# Reading a nanobody interface with PhoB, swap by swap

Our target is PhoB, the bacterial transcriptional regulator of the phosphate regulon. The site we are looking at combines the edge of a β-strand, where backbone groups are available for hydrogen bonding, with a largely hydrophobic helical face and its neighboring loops.

Here is the target, which may be one domain of the protein: MVYRGGKEILLNRHEFEILVYLASHPGWVRSKEQIYEAVWTEEVMDYENAVMWCISQLRKKLRNNPKRMPYIETVWGMGYKFNSGI

And here is our starting binder, a nanobody: QLQLVESGGGLVQPGGSLRLSCAASGFSITEAVMAWVRQPHGKGLEYIATIISAVGVTYYSDSVKGRFTISRDNAKNTLYLQMNSLKPEDTAMYYCARLVGLRTLAFDYKGQGTQVTVSS

In silico complex, binder last:
């Protein structure tokens, strides 16, 4: 079970593992392919869309303060990174 | 020079409580994904709790949810595990770990461990 501020948030296994993968190396840019290979144990037909969907869900579920920089950032043409906020 | 030192284990009766501590040095737990894992004697590692301090996210396995609480003190660079309503099946060596983010049991550092024994 995943919690934020003492409240349960509904992350599936892939969403949680993506969050851990990105947050373990803040600031490191990870491509959709790298995320897929680190998190999925099985073949997926359209892994790019599967990764994008999970990132979209993480952004919605981790959204908190609109004045704060997003925890997960898109790096144009490269992938995603975790922003720890310093 | 990275170091994780667990403490707080011991012998406790069923239904009892213990608080484990993990002192980290050589890195900041605020920049890491930290976890508690346990290993019952003669068995594999079981991933039980995770904290991602930067987003304030915690995770618990089904075996411990509602009974165990992971927390930290950033100023002391120390991770905690509060264990309540302990059962004999919680008997294990408990380790704190820094995850590398590949899978739930993938970590680059683990401490020496602290034994928790729950018996009547």

Numbering runs sequentially along each chain and follows no antibody scheme. Every structure and outcome here is a computer prediction, untested by experiment.

At the start, the binder's CDR2 and the strand after it lie along target residues Met1 to Arg4, while CDR1 and CDR3 meet the target helix around Val20 and Ser24. Each mutant is built on the running best and compared with it.

## Tyr59Leu

Binder Tyr59, just past CDR2, rests against target Val2 and Phe16. Leucine, placed here, leaves predicted binding where it was, so we keep the starting design. Leu59 holds both contacts and adds target Met1, which suggests that a hydrophobic side chain can serve without a ring.

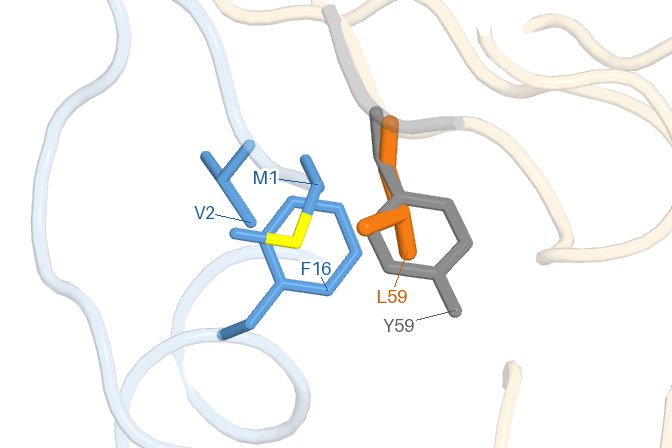
Tyr59Leu, with the old side chain gray, the new one orange, and target Met1, Val2 and Phe16 blue. The close-ups each come from a single predicted structure, whose polar contacts are dashed; the text counts only contacts that most of the models share.

## Val55Ile and Thr58Ile

In CDR2, Val55 touches target Tyr71 and Phe82 and hydrogen-bonds through its backbone to Arg4. Binder Thr58 pairs backbones with target Tyr3. The double mutant is modelled to bind about as tightly as the running best and is set aside. Ile55 also reaches target Leu19, and the backbone bonds survive, perhaps because isoleucine shares the strand-friendly β-branching of both old residues.

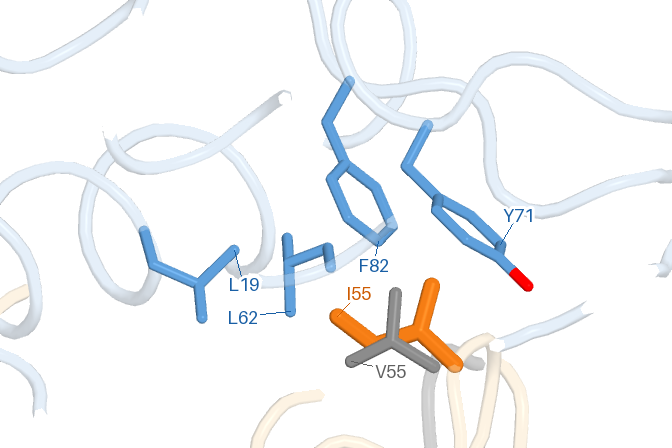
Val55Ile among target Leu19, Leu62, Tyr71 and Phe82.

## Thr58Trp

Now take that same threonine, with its backbone bond to target Tyr3. With tryptophan there, affinity is predicted to decrease, so threonine stays. Trp58 keeps the bond and spreads over target Tyr3, Arg4 and Gly5, while binder Tyr59 loses target Val2. The bulky ring may sit awkwardly along the strand: more contact need not mean a better fit.

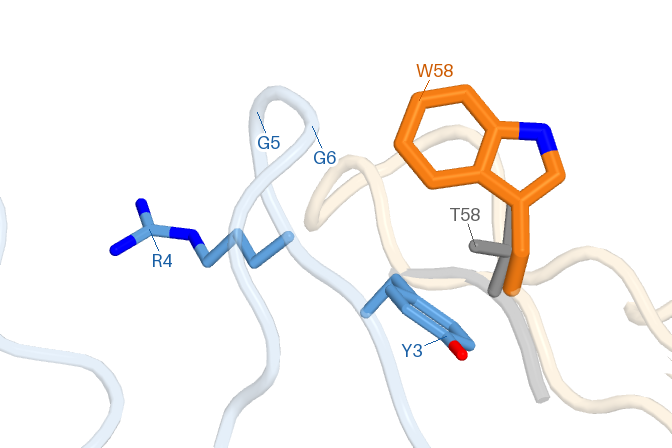
Thr58Trp beside target Tyr3, Arg4, Gly5 and Gly6.

## Gly56Asp

Gly56, in CDR2, only grazes target Tyr3, Arg4 and Gly5. Aspartate in its place shifts predicted binding favorably, and this mutant becomes the running best. Asp56 hydrogen-bonds to the backbone of target Gly5 through both its own backbone and its side chain. That plausibly extends the strand pairing, outweighing another loss of binder Tyr59's contact with target Val2.

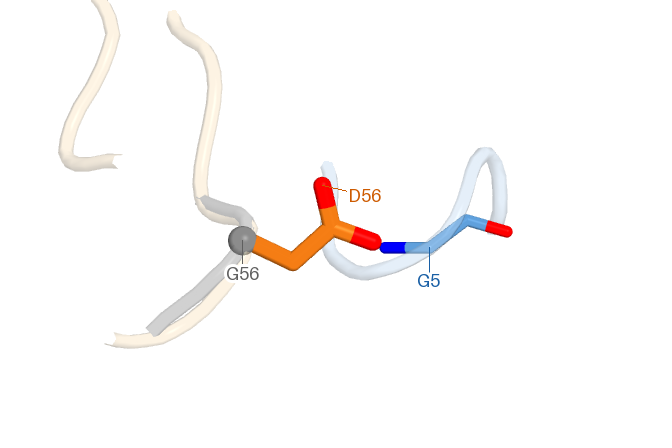
Gly56Asp next to target Gly5.

## Val100Ile

Over in CDR3, Val100 leans on target His25. The isoleucine mutant is expected to bind about as tightly as the running best, so valine stays. Ile100 touches the same histidine, and its extra carbon apparently finds nothing useful. Hydrogen bonds from binder Leu99 to target Ser24 and from binder Arg103 to target Trp40 disappear without evident cost.

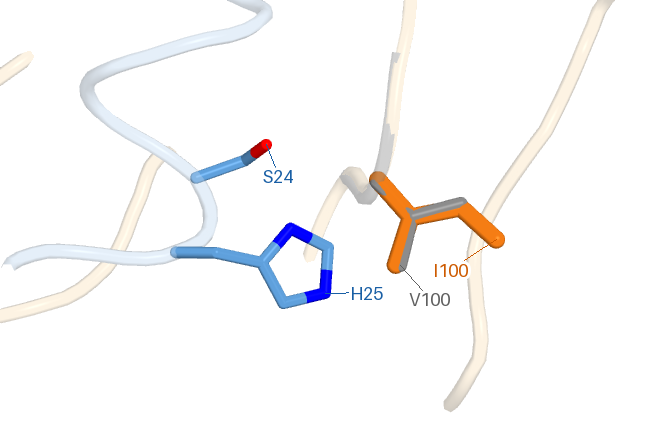
Val100Ile with target Ser24 and His25.

## Ser53Ile and Leu102Tyr

Ser53 in CDR2 has no lasting contact with the target, while Leu102 in CDR3 lies against target Phe16, Glu17 and Val20. With both swaps, affinity is expected to increase, and we carry both forward.

Yet Ile53 still has no steady partner, and Tyr102 touches what leucine did. The backbone bond to target Ser24 passes from binder Leu99 to Val100. These contacts don't explain the gain, and we cannot credit either swap alone.

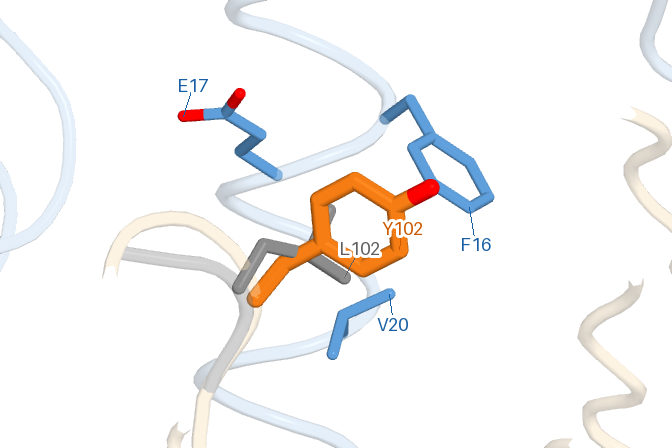
Leu102Tyr against target Phe16, Glu17 and Val20.

## Leu99His and Tyr102Arg

Within CDR3, Leu99 now only brushes target Val20 and Ser24, and Tyr102 covers target Phe16, Glu17 and Val20. Together, these swaps leave computed binding about where it was, and neither is kept. His99 settles on target Val20 and bonds through its backbone to Ser24, whereas Arg102 leaves its patch and just skims target Glu37 and Ala38. Gains and losses may cancel.

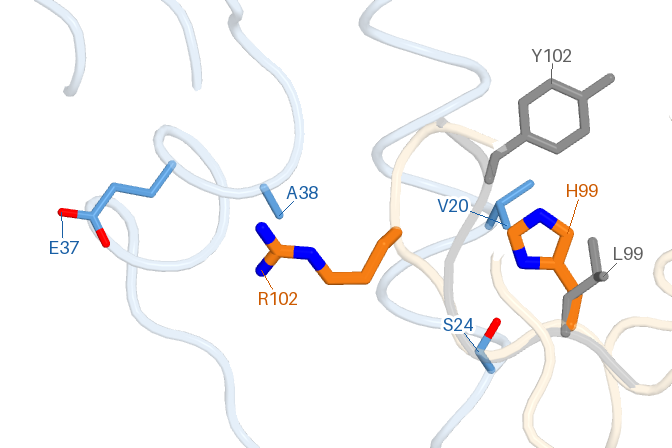
Leu99His and Tyr102Arg, with the old binder laid onto the new pose, near target Val20, Ser24, Glu37 and Ala38.

## Val33Ser

Val33, in CDR1, nestles against target Val20, Ala23 and Ser24. The serine mutant is predicted to bind less tightly than the running best, and we drop it. Ser33 hydrogen-bonds to target Ser24 but gives up the packing. A polar bond, it seems, is poor compensation for uncovering this mostly nonpolar spot.

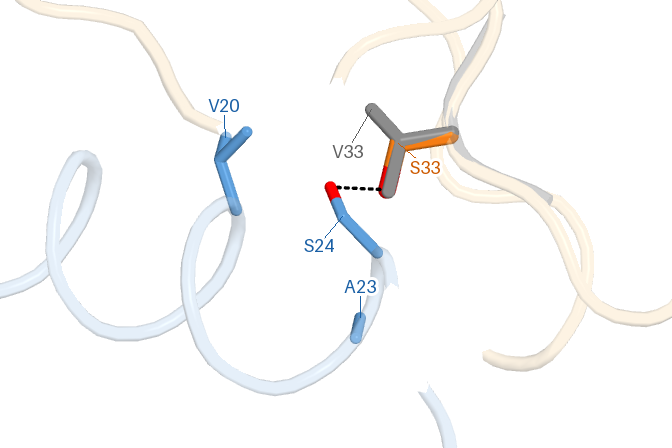
Val33Ser facing target Val20, Ala23 and Ser24.

## Asp56Thr

Binder Asp56 holds target Gly5 with both backbone and side chain. Swap in threonine and predicted affinity falls, so aspartate remains. Thr56 keeps only the bond between backbones, which suggests that the carboxylate's own bond is part of aspartate's advantage over both threonine and glycine.

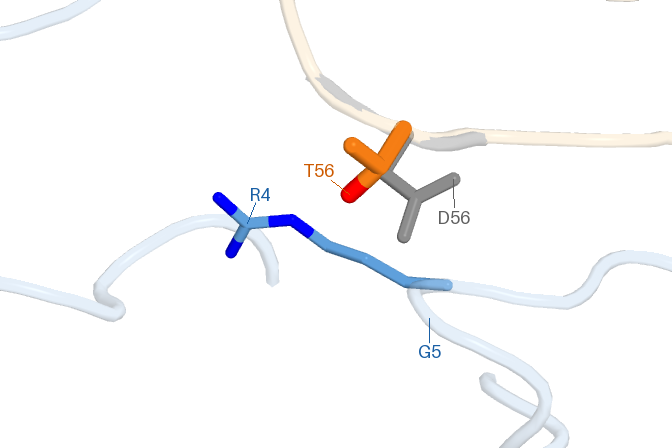
Asp56Thr beside target Arg4 and Gly5.

## Val100Ile in a new background

Binder Val100 still touches target His25, and now its backbone also bonds to target Ser24. Isoleucine, placed in this running best, leaves predicted binding essentially unchanged and is not kept. Both contacts persist. A backbone bond is available to either residue, which may be why the choice matters so little.

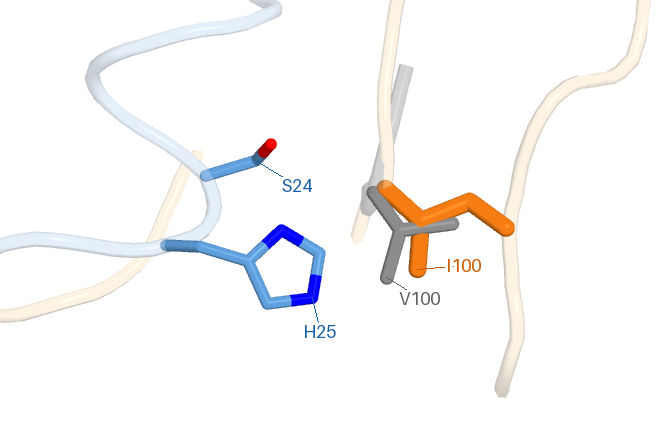
Val100Ile alongside target Ser24 and His25.

## Val55Ile alone

Recall that binder Val55 sits against target Tyr71 and Phe82, its backbone bonded to Arg4. The single mutant is modelled to bind about as tightly as the running best, so we retain valine. Ile55 again reaches target Leu19, but binder Val57 lets go of that residue. The packing seems merely to be redistributed.

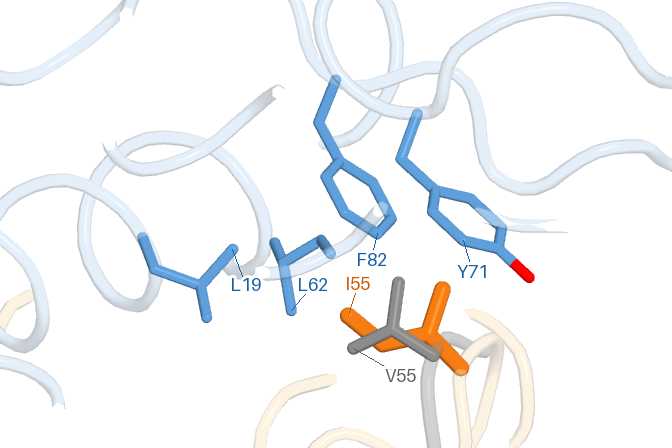
Val55Ile with target Leu19, Leu62, Tyr71 and Phe82.

## Gly101Asn

Gly101, in CDR3, makes only glancing contact with target Val20 and Ser24. With asparagine here, affinity is expected to rise, and we have a new running best. Asn101 hydrogen-bonds to the backbone of target Ala38. Meanwhile binder Arg103 gains a bond to the backbone of target Glu37 and no longer sits near the like charge of target Arg13. The amide may be anchoring the loop in a better position.

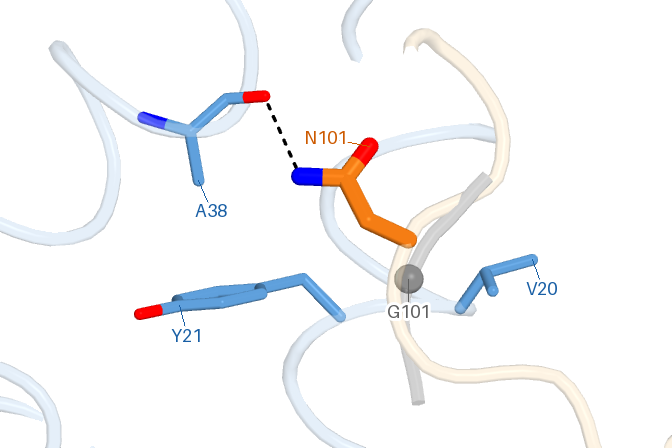
Gly101Asn near target Val20, Tyr21 and Ala38.

## Ala54Leu and Asn101Tyr

Ala54, in CDR2, touches target Phe82 and Ser84, and binder Asn101 has that bond to target Ala38. These swaps shift predicted binding sharply for the worse, and both are discarded. Leu54 keeps alanine's partners. Tyr101 lies against target Tyr21 and Ala38 without the hydrogen bond, and binder Arg103 loses its bond to target Glu37 and its packing with Val39. Crowding at either position could be responsible.

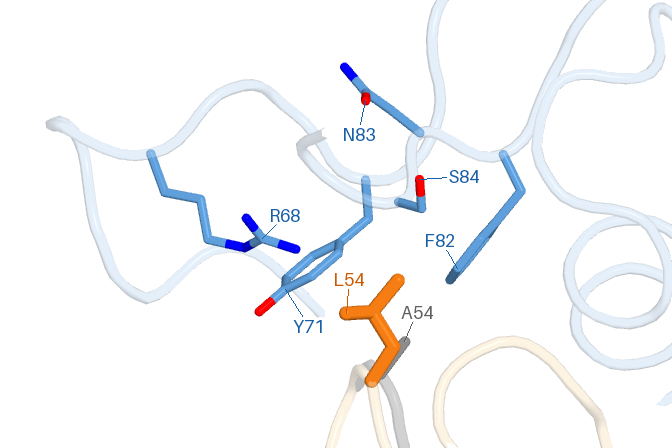
Ala54Leu among target Arg68, Tyr71, Phe82, Asn83 and Ser84.

## Thr30Ala and Tyr102Lys

Thr30, in CDR1, scarcely reaches target Ile86, while binder Tyr102 rests on target Phe16, Glu17 and Val20. This mutant is expected to bind about as tightly as the running best, and we pass over it. Ala30 has no steady contact, and Lys102 keeps tyrosine's partners. Lysine's long hydrocarbon stem may stand in for the ring.

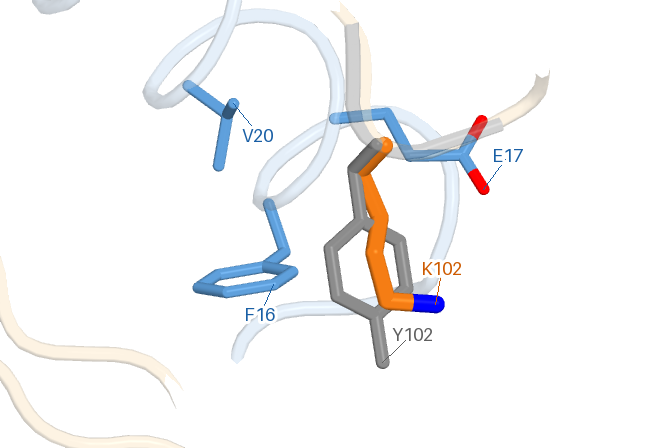
Tyr102Lys against target Phe16, Glu17 and Val20.

## Val57Ile and Thr58Ile

Back in CDR2, Val57 contacts target Arg4 and Leu19, and binder Thr58 pairs with target Tyr3. With isoleucine at both positions, computed affinity stays put, and so does our running best. Ile57 trades target Leu19 for Ile9, and Ile58 keeps the backbone bond, apparently an even exchange.

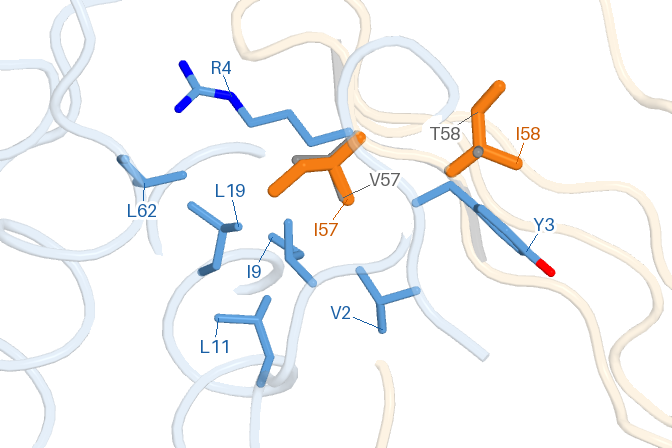
Val57Ile and Thr58Ile with target residues including Tyr3, Arg4, Ile9 and Leu19.

## Val33Trp

We return to binder Val33, on target Val20, Ala23 and Ser24. Tryptophan, placed here, shifts predicted binding very unfavorably, so valine stays. No reliable bound arrangement emerges, leaving us no new contacts to read. The ring is probably too large to fit against the helix.

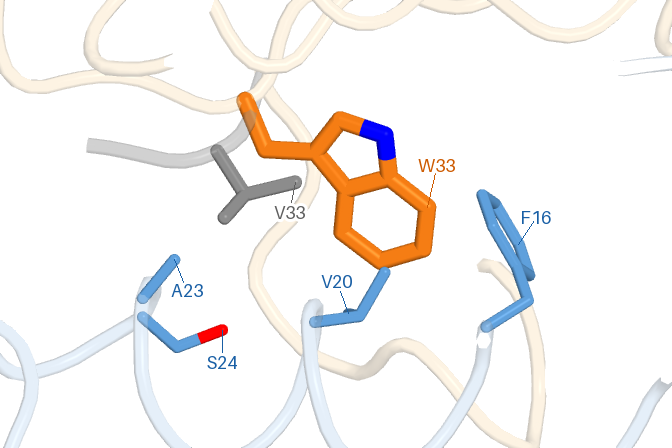
Val33Trp with target Phe16, Val20, Ala23 and Ser24.

## Asn101Gln

Binder Asn101 bonds to the backbone of target Ala38, and glutamine is the same amide on a longer arm. This mutant is computed to bind about as tightly as the running best, so we keep asparagine. Gln101 rests on target Ala38 without the bond. That bond therefore looks dispensable, and a moderately sized polar side chain may be what counts.

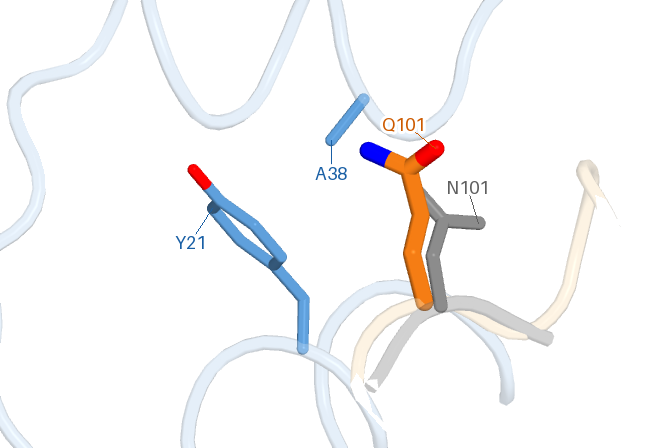
Asn101Gln beside target Tyr21 and Ala38.

## The resulting design

Our overall best carries Ser53Ile, Gly56Asp, Gly101Asn and Leu102Tyr. It is predicted to bind far better than the start, with a confidently modelled interface.

Its sequence is: QLQLVESGGGLVQPGGSLRLSCAASGFSITEAVMAWVRQPHGKGLEYIATIIIAVDVTYYSDSVKGRFTISRDNAKNTLYLQMNSLKPEDTAMYYCARLVNYRTLAFDYKGQGTQVTVSS

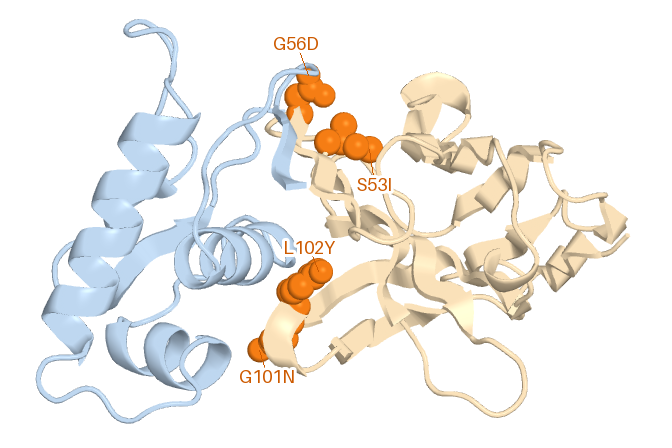
The whole complex, with the target pale blue, the binder pale orange, and side chains that differ from the start as orange spheres.

## What PhoB wants from a binder

First, the predictions favor pairing along the target's strand edge, with binder Asp56, Thr58 and Tyr60 bonding backbone to backbone with target Gly5, Tyr3 and Met1. Aspartate is preferred at 56, where its side chain joins in. At binder positions 55, 57 and 58, the β-branched residues tried do about equally well, as do tyrosine and leucine at 59.

Second, they favor a compact hydrophobic residue at binder position 33, against target Val20, Ala23 and Ser24. Valine beats both a small polar replacement and a large aromatic one.

Third, they favor a CDR3 that spans the target's helices, with an amide at 101, a side chain at 102 that can cover target Phe16 and Val20, and binder Arg103 reaching the backbone of target Glu37 to Val39. Position 102 appears tolerant, and tyrosine's gain was seen only together with binder Ile53.

What they discourage is tryptophan at binder position 33 or 58, serine at 33, and the combination of Leu54 with Tyr101. Against this target, the predictions reward fit more than bulk.